The nanobody covered a largely helical surface of its target, a DUF2288 domain-containing protein from Bacteriovoracales. The site ran from a helix near the amino terminus, across a hydrophobic patch of leucine, proline and methionine, to a helix bearing tyrosine and tryptophan, with an acidic loop alongside.

Target sequence: MTDDTPKNEDQDLLERLQNDIDEAIWEIIEPHHNRESAYLLSSDLELAPVGMAMAKDQIEYIRGWLTDGSMARPNEEQIKVWKEQDVKFNYLIVQPYVLIQVKQDELQ

Starting nanobody: QLQLVESGGGLVQAGGSLRLSCTASGSTRFAGWFRQGPGKEREFVAYISRSGSSTYYADSVKGRFTISRDNAKNTLYLQMNSLKSEDTAVYYCAANQGRYSKNFVWGKGTRVTVSS

Co-folded model of the target and the binder:
Amino acid sequence: MTDDTPKNEDQDLLERLQNDIDEAIWEIIEPHHNRESAYLLSSDLELAPVGMAMAKDQIEYIRGWLTDGSMARPNEEQIKVWKEQDVKFNYLIVQPYVLIQVKQDELQ
Amino acid sequence: QLQLVESGGGLVQAGGSLRLSCTASGSTRFAGWFRQGPGKEREFVAYISRSGSSTYYADSVKGRFTISRDNAKNTLYLQMNSLKSEDTAVYYCAANQGRYSKNFVWGKGTRVTVSS
Repeated sequence: MTDDTPKNEDQDLLERLQNDIDEAIWEIIEPHHNRESAYLLSSDLELAPVGMAMAKDQIEYIRGWLTDGSMARPNEEQIKVWKEQDVKFNYLIVQPYVLIQVKQDELQ
Repeated sequence: QLQLVESGGGLVQAGGSLRLSCTASGSTRFAGWFRQGPGKEREFVAYISRSGSSTYYADSVKGRFTISRDNAKNTLYLQMNSLKSEDTAVYYCAANQGRYSKNFVWGKGTRVTVSS
């Protein structure tokens, strides 16, 4: 029996990454940050397509986002505020990295 | 429900150009193009950020294709230049609404055929 449907690897990857997005407060993220694996995305980018670029080793796009600031390591001042205000994140693990994004006010 | 409708496909000679459009029934957060050639898996083509300021392309189309968006019209574009026979595929746009982040919505597709 050779009755297989065609693979949709990019579609399947994107959909799995989207389904893997979860919510966390900083304490959940902090161990990843301490081992220098956590990256903050600006609200202009979306976690799943960036995660797909990371999973596919698209180094030049990642470097571009780091250079233009839409992707960055959290800094100490941000972390202090996040802890004080109990800020919530959407996060996505793409081993060994964790992408995070400050959760937008969903009630507006 | 978010709905996406692609248009602009057709038959074109190798080296030619086409412009695809995707009109959404509402605002979208993720906006990108995928394609599926005959007997092939659906592959990623291009992504554009919500503002349109940041883009990401598959290696196979980089330098030849340009994604853009017009948020006032809820429309996504794919300008395809220097087309090759390998670009023959059904092209799909994909998006999600901001609050419905778990599932993507896909259009029905528009066929592009590149002939020698």

Residues are numbered sequentially along each chain, without an antibody numbering scheme. All structures and binding outcomes were estimated by computation, and none was measured. Each trial mutated the best design so far and was compared with it, and mutations were kept only where stated.

The first trial put arginine in place of the binder's Ser54, which hydrogen-bonded to target Trp65. The calculation strongly disfavored it. No reliable binding arrangement emerged, perhaps because a long, charged side chain could not reproduce the close approach of a small hydroxyl.

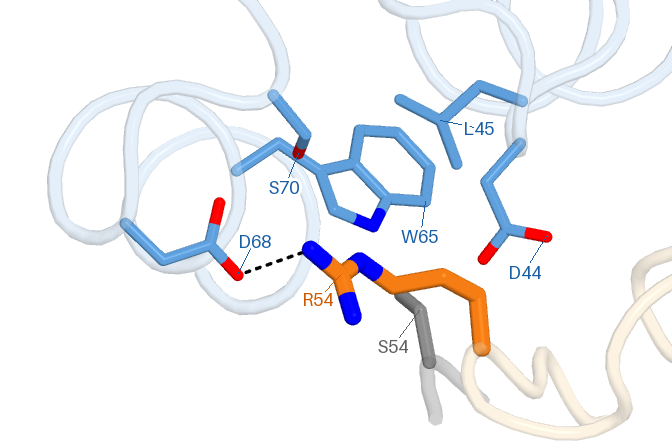
Arginine (orange) in place of binder Ser54 (gray), with target residues including Trp65 and Asp68 in blue. Here and below, any dashes link polar atoms that lie close in one sampled model; the text follows the consensus of the predictions, so the two can differ.

Arginine was next tried in place of binder Phe30, which lay against target Leu14 and Pro49. This variant ranked far worse, and its position on the target was uncertain. A charged group was probably a poor partner for those two nonpolar side chains.

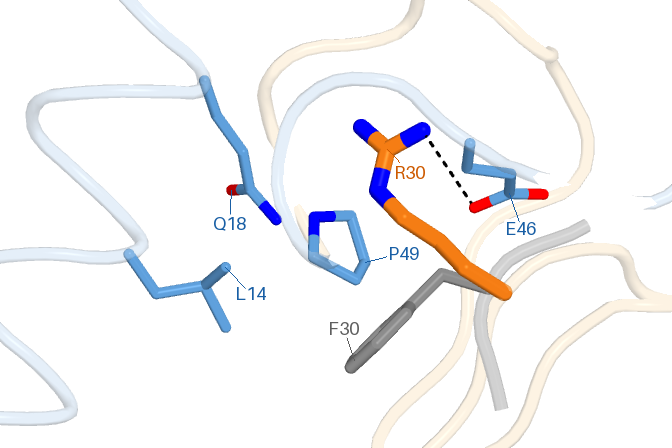
Arginine in place of binder Phe30, with target Leu14, Gln18, Glu46 and Pro49.

Binder Tyr47 rested on target Pro49 and hydrogen-bonded to the backbone of target Glu46. With asparagine in its place, the design came out far behind in the prediction. No dependable complex was obtained. Asparagine can form hydrogen bonds, but it likely lacked the reach and broad surface of the tyrosine ring.

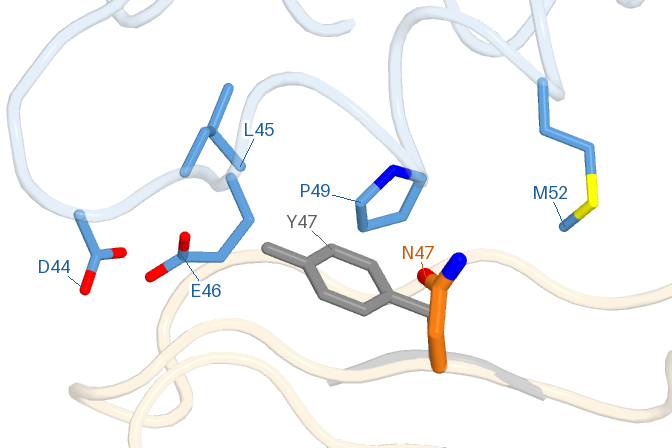
Asparagine in place of binder Tyr47, overlaid on the earlier design's pose, with target Glu46 and Pro49.

One trial combined aspartate in place of binder Phe30, the neighbor of target Leu14 and Pro49, with isoleucine in place of binder Tyr56, which touched target Ala53, Gln58 and Tyr61. The pair was computed to be highly unfavorable and gave no trustworthy structure. Charge near the hydrophobic patch or the loss of either ring could have been responsible.

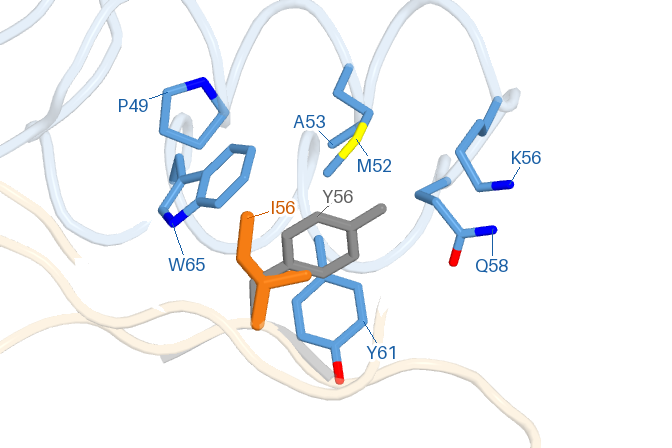
Isoleucine in place of binder Tyr56, overlaid on the earlier design's pose, with target Ala53, Gln58 and Tyr61.

Another pairing put tryptophan in place of binder Tyr56 and tyrosine in place of binder Lys102. The original tyrosine met target Ala53, Gln58 and Tyr61, while the lysine lay against target Asn19 and hydrogen-bonded to its backbone and that of Ile21. The variant ranked worse. Tryptophan additionally reached target Met52 and Lys56, whereas the new tyrosine touched Asn19 without either backbone bond. The lost bonds may have outweighed the wider packing, although the two effects were not separated.

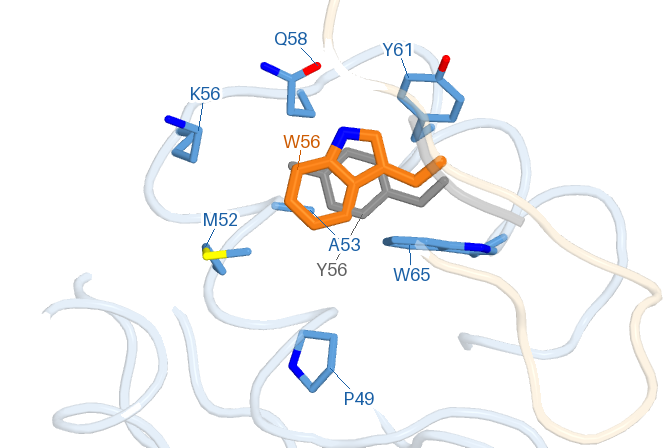
Tryptophan in place of binder Tyr56, with target Met52, Ala53, Lys56, Gln58 and Tyr61.

Asparagine was then put in place of binder Ser51, which hydrogen-bonded to target Asp44 through both backbone and side chain. The mutation was heavily disfavored by the calculation. Asparagine nevertheless made both kinds of bond and added packing against Asp44, so the contacts did not explain the result.

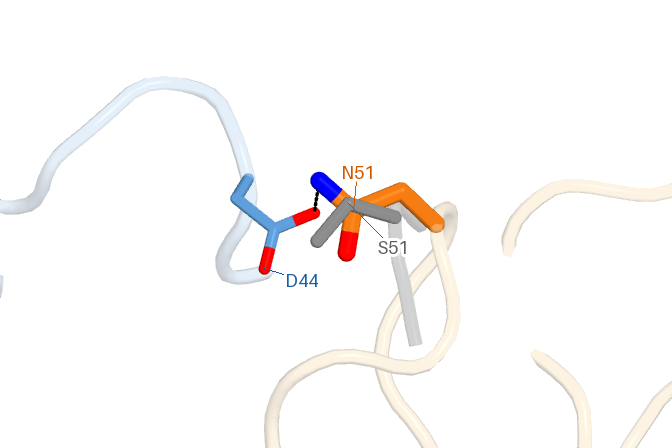
Asparagine in place of binder Ser51, with target Asp44.

Valine in place of binder Ser54 changed the hydrogen-bond partner of target Trp65 a second time. It ranked far worse, with no well-defined complex. Since a compact nonpolar residue fared as arginine had, the position probably depended on serine's small size, its hydroxyl, or both.

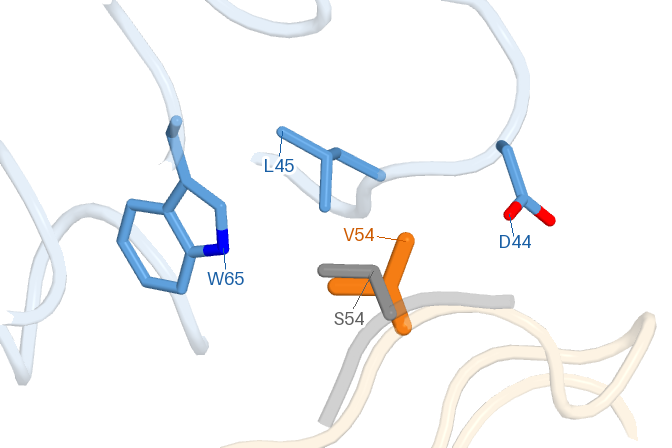
Valine in place of binder Ser54, with target Asp44, Leu45 and Trp65.

The next mutation was asparagine in place of binder Lys102, whose side chain reached the backbone of target Asn19 and Ile21. The prediction put it far behind and could not settle on a binding arrangement. Backbone carbonyls are good acceptors for lysine's terminal ammonium group, and a short, neutral amide may have been unable to substitute.

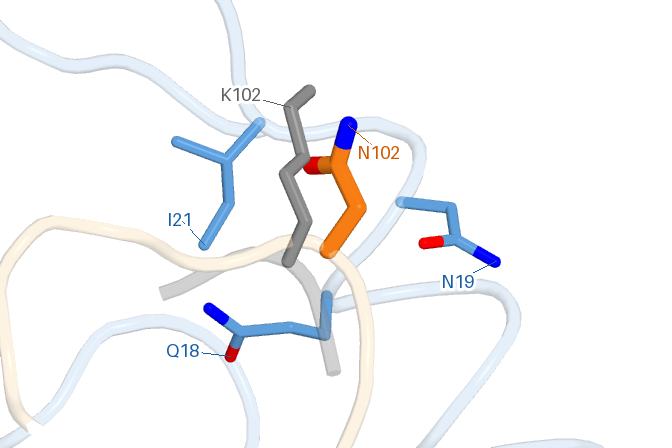
Asparagine in place of binder Lys102, with target Gln18, Asn19 and Ile21.

Glutamine was tried in place of binder Tyr47, the ring that spanned target Pro49 and the Glu46 backbone. The change was computed to be very unfavorable, and the binder could not be placed with confidence. One more methylene than asparagine was apparently not enough for an amide to stand in for the ring.

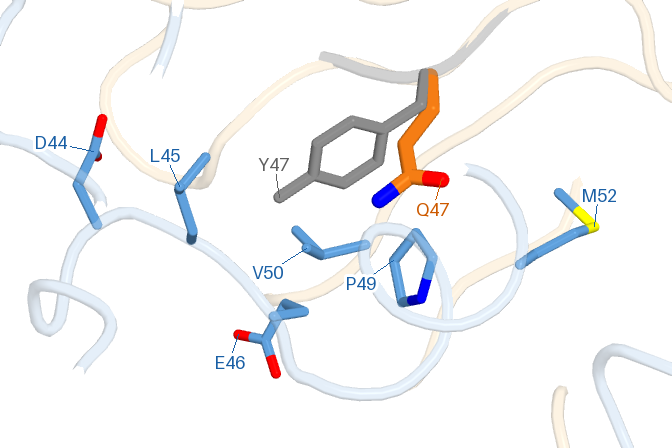
Glutamine in place of binder Tyr47, overlaid on the earlier design's pose, with target Leu45, Glu46 and Pro49.

Threonine in place of binder Asn96 altered a residue that only grazed target Gln18. This variant came out ahead in the prediction and became the best design so far. Threonine's contact with Gln18 was just as marginal, leaving the gain unexplained at the interface. Its branched side chain might have steadied the base of the binder's third hypervariable loop.

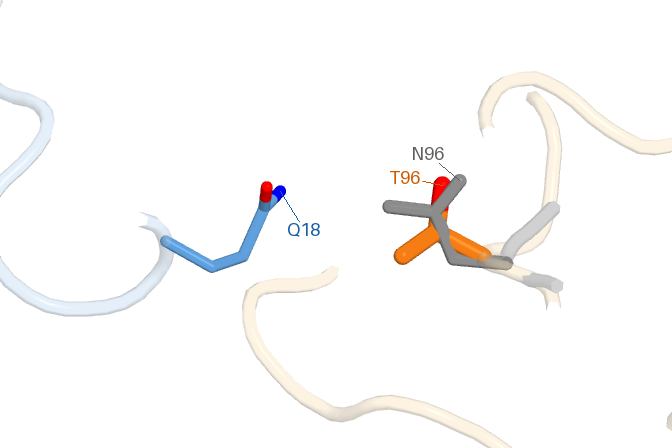
Threonine in place of binder Asn96, with target Gln18.

With Thr96 retained, the binder received tyrosine in place of Arg29 and tyrosine in place of Phe104. In the current model, the arginine lay against target Glu46 and formed salt bridges with it and target Glu106, while the phenylalanine covered target Leu14, Glu15 and Gln18. The calculation favored the pair, and both mutations were carried forward.

Binder Tyr29 still touched target Glu46, without the salt bridges. Binder Tyr104 preserved the ring's packing and added a hydrogen bond to target Gln18. Nearby, binder Ala31 took over from Phe30 against target Leu14, and binder Phe34 gained contact with target Met52. The added hydrogen bond was a plausible contributor, but neither mutation was tested alone.

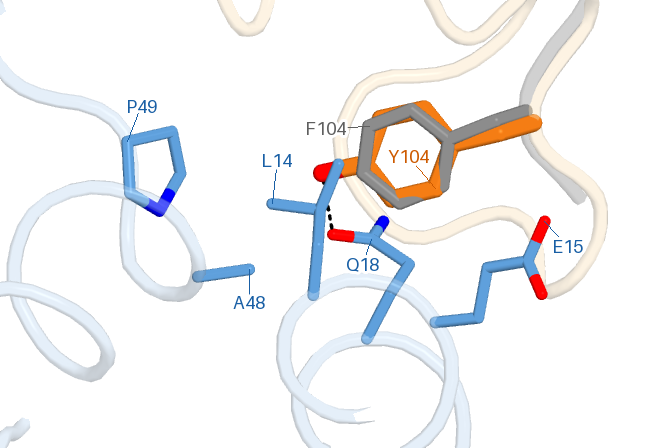
Tyrosine in place of binder Phe104, with target Leu14, Glu15 and Gln18.

Leucine then went in place of binder Tyr104, which contacted target Leu14, Glu15 and Gln18. The design ranked worse. Leucine still met the first two but lost both the packing and the hydrogen bond at Gln18, suggesting that hydrophobic character alone did not replace a long ring with a polar tip.

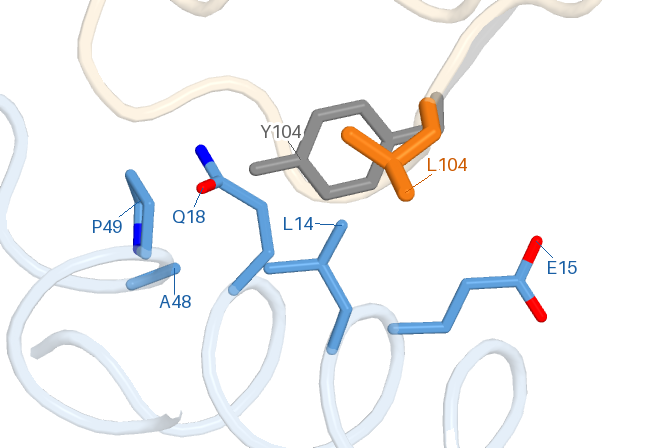
Leucine in place of binder Tyr104, with target Leu14, Glu15 and Gln18.

Binder Tyr47 by now lay across target Leu45, Glu46 and Pro49, still bonded to the Glu46 backbone. Valine in its place was strongly disfavored by the calculation and yielded no credible complex. Like the two amides, a small nonpolar side chain seemed unable to supply tyrosine's combination of packing and hydrogen bonding.

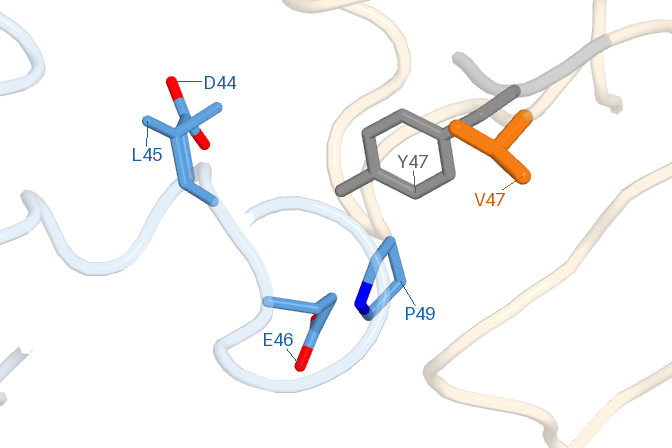
Valine in place of binder Tyr47, with target Leu45, Glu46 and Pro49.

Threonine was put in place of binder Ser51, one of the hydrogen-bond donors around target Asp44. The ranking was essentially unchanged, and serine stayed. Threonine kept both kinds of bond and added packing on Asp44, as asparagine had. Their different outcomes suggested a preference for a hydroxyl close to the backbone, although they were tested in different parent designs.

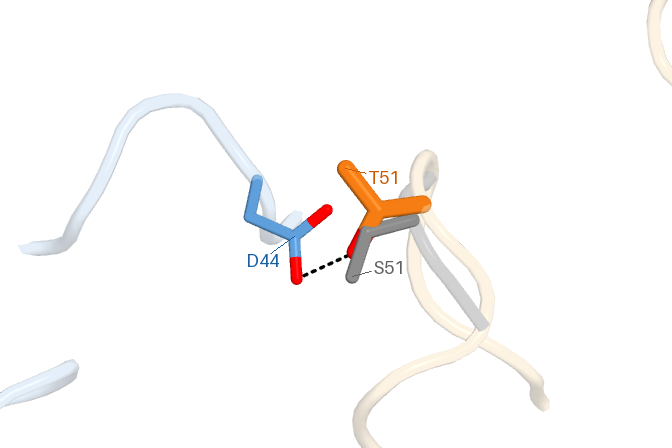
Threonine in place of binder Ser51, with target Asp44.

Alanine in place of binder Phe30 was combined with threonine in place of binder Tyr47. At this stage the phenylalanine only brushed target Glu46, whereas the tyrosine engaged target Leu45, Glu46 and Pro49. The combination came out behind in the prediction. Alanine sat against Glu46, but threonine retained only the Pro49 contact. Losing the tyrosine was a likely cost. New hydrogen bonds from binder Ser49 and Arg50 to the target's acidic loop may have softened it, though the mutations' separate roles remained unknown.

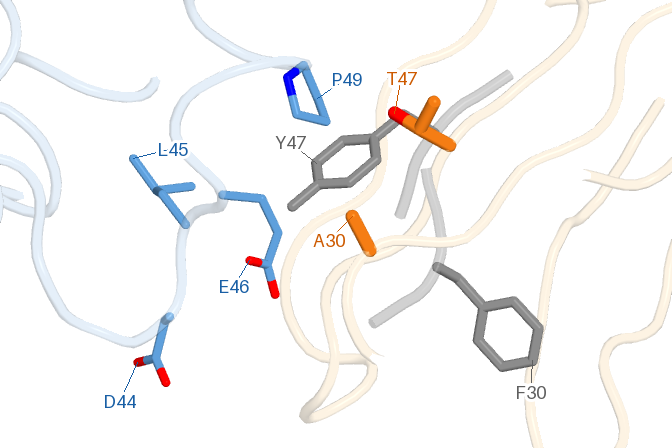
Alanine in place of binder Phe30 and threonine in place of binder Tyr47, with target Asp44, Leu45, Glu46 and Pro49.

Arginine in place of binder Ser53 was paired with leucine in place of binder Tyr56. The serine hydrogen-bonded to target Asp44, and the tyrosine fitted against target Ala53, Gln58, Tyr61 and Trp65. Together the mutations ranked far worse. Despite its complementary charge, arginine scarcely met Asp44, and leucine reached only Ala53 and Tyr61. Either the missing bond or the reduced packing could have accounted for the decline.

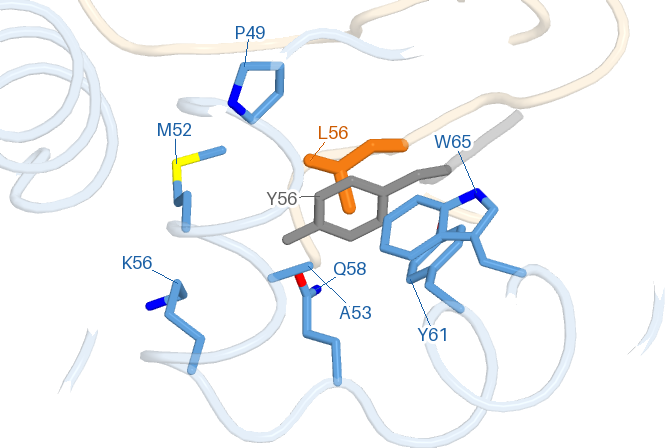
Leucine in place of binder Tyr56, with target Ala53, Gln58, Tyr61 and Trp65.

Arginine was also tried in place of binder Lys102, which in the best design so far made only glancing contact with target Gln18 and Asn19. This was computed to be highly unfavorable. Arginine settled against Asn19 and several contacts shifted elsewhere, none clearly explaining so large an effect. Conserving the positive charge was evidently not sufficient.

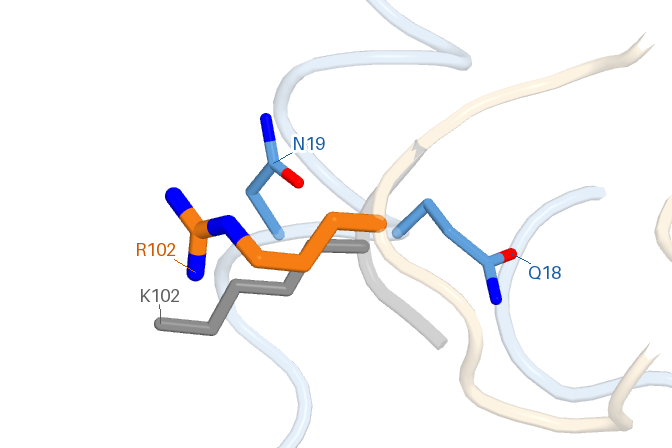
Arginine in place of binder Lys102, with target Gln18 and Asn19.

The best design overall carried tyrosine in place of Arg29, threonine in place of Asn96 and tyrosine in place of Phe104. It ranked far better than the starting nanobody, and its interface was predicted with confidence.

Final nanobody: QLQLVESGGGLVQAGGSLRLSCTASGSTYFAGWFRQGPGKEREFVAYISRSGSSTYYADSVKGRFTISRDNAKNTLYLQMNSLKSEDTAVYYCAATQGRYSKNYVWGKGTRVTVSS

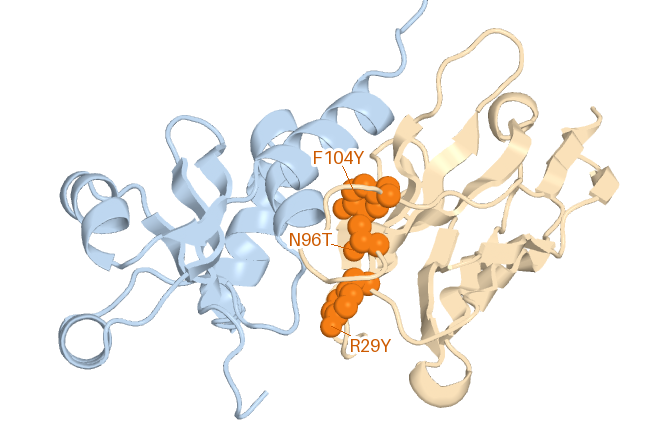
The final complex, with the target in pale blue, the binder in pale orange and the side chains that differ from the start as orange spheres.

The predictions favored a binder that met the target's Asp44 and Trp65 with small hydroxyl side chains. Binder Ser49, Ser51, Ser53 and the Arg50 backbone surrounded the aspartate, while binder Ser54 bonded to the tryptophan. Threonine was tolerated at position 51, but asparagine there was disfavored, as were valine and arginine at position 54.

Across the target's helices, the preferred side chains were aromatic. Binder Tyr47 linked target Pro49 to the Glu46 backbone, binder Tyr56 covered the surface around target Tyr61, and binder Tyr104 joined packing on target Leu14 to a hydrogen bond with Gln18. The case for Tyr56 was less direct, since it was changed only in pairs. Binder Phe34, Phe44, Arg99, Tyr100 and Trp106 also carried the modelled interface but were never varied.

Elsewhere in the binder, the calculation favored threonine at position 96, lysine at 102 and, in company with Tyr104, tyrosine at 29. For predicted binding, the other changes to avoid were shrinking the interface tyrosines, introducing charge at position 30 and replacing Lys102, even with another basic residue.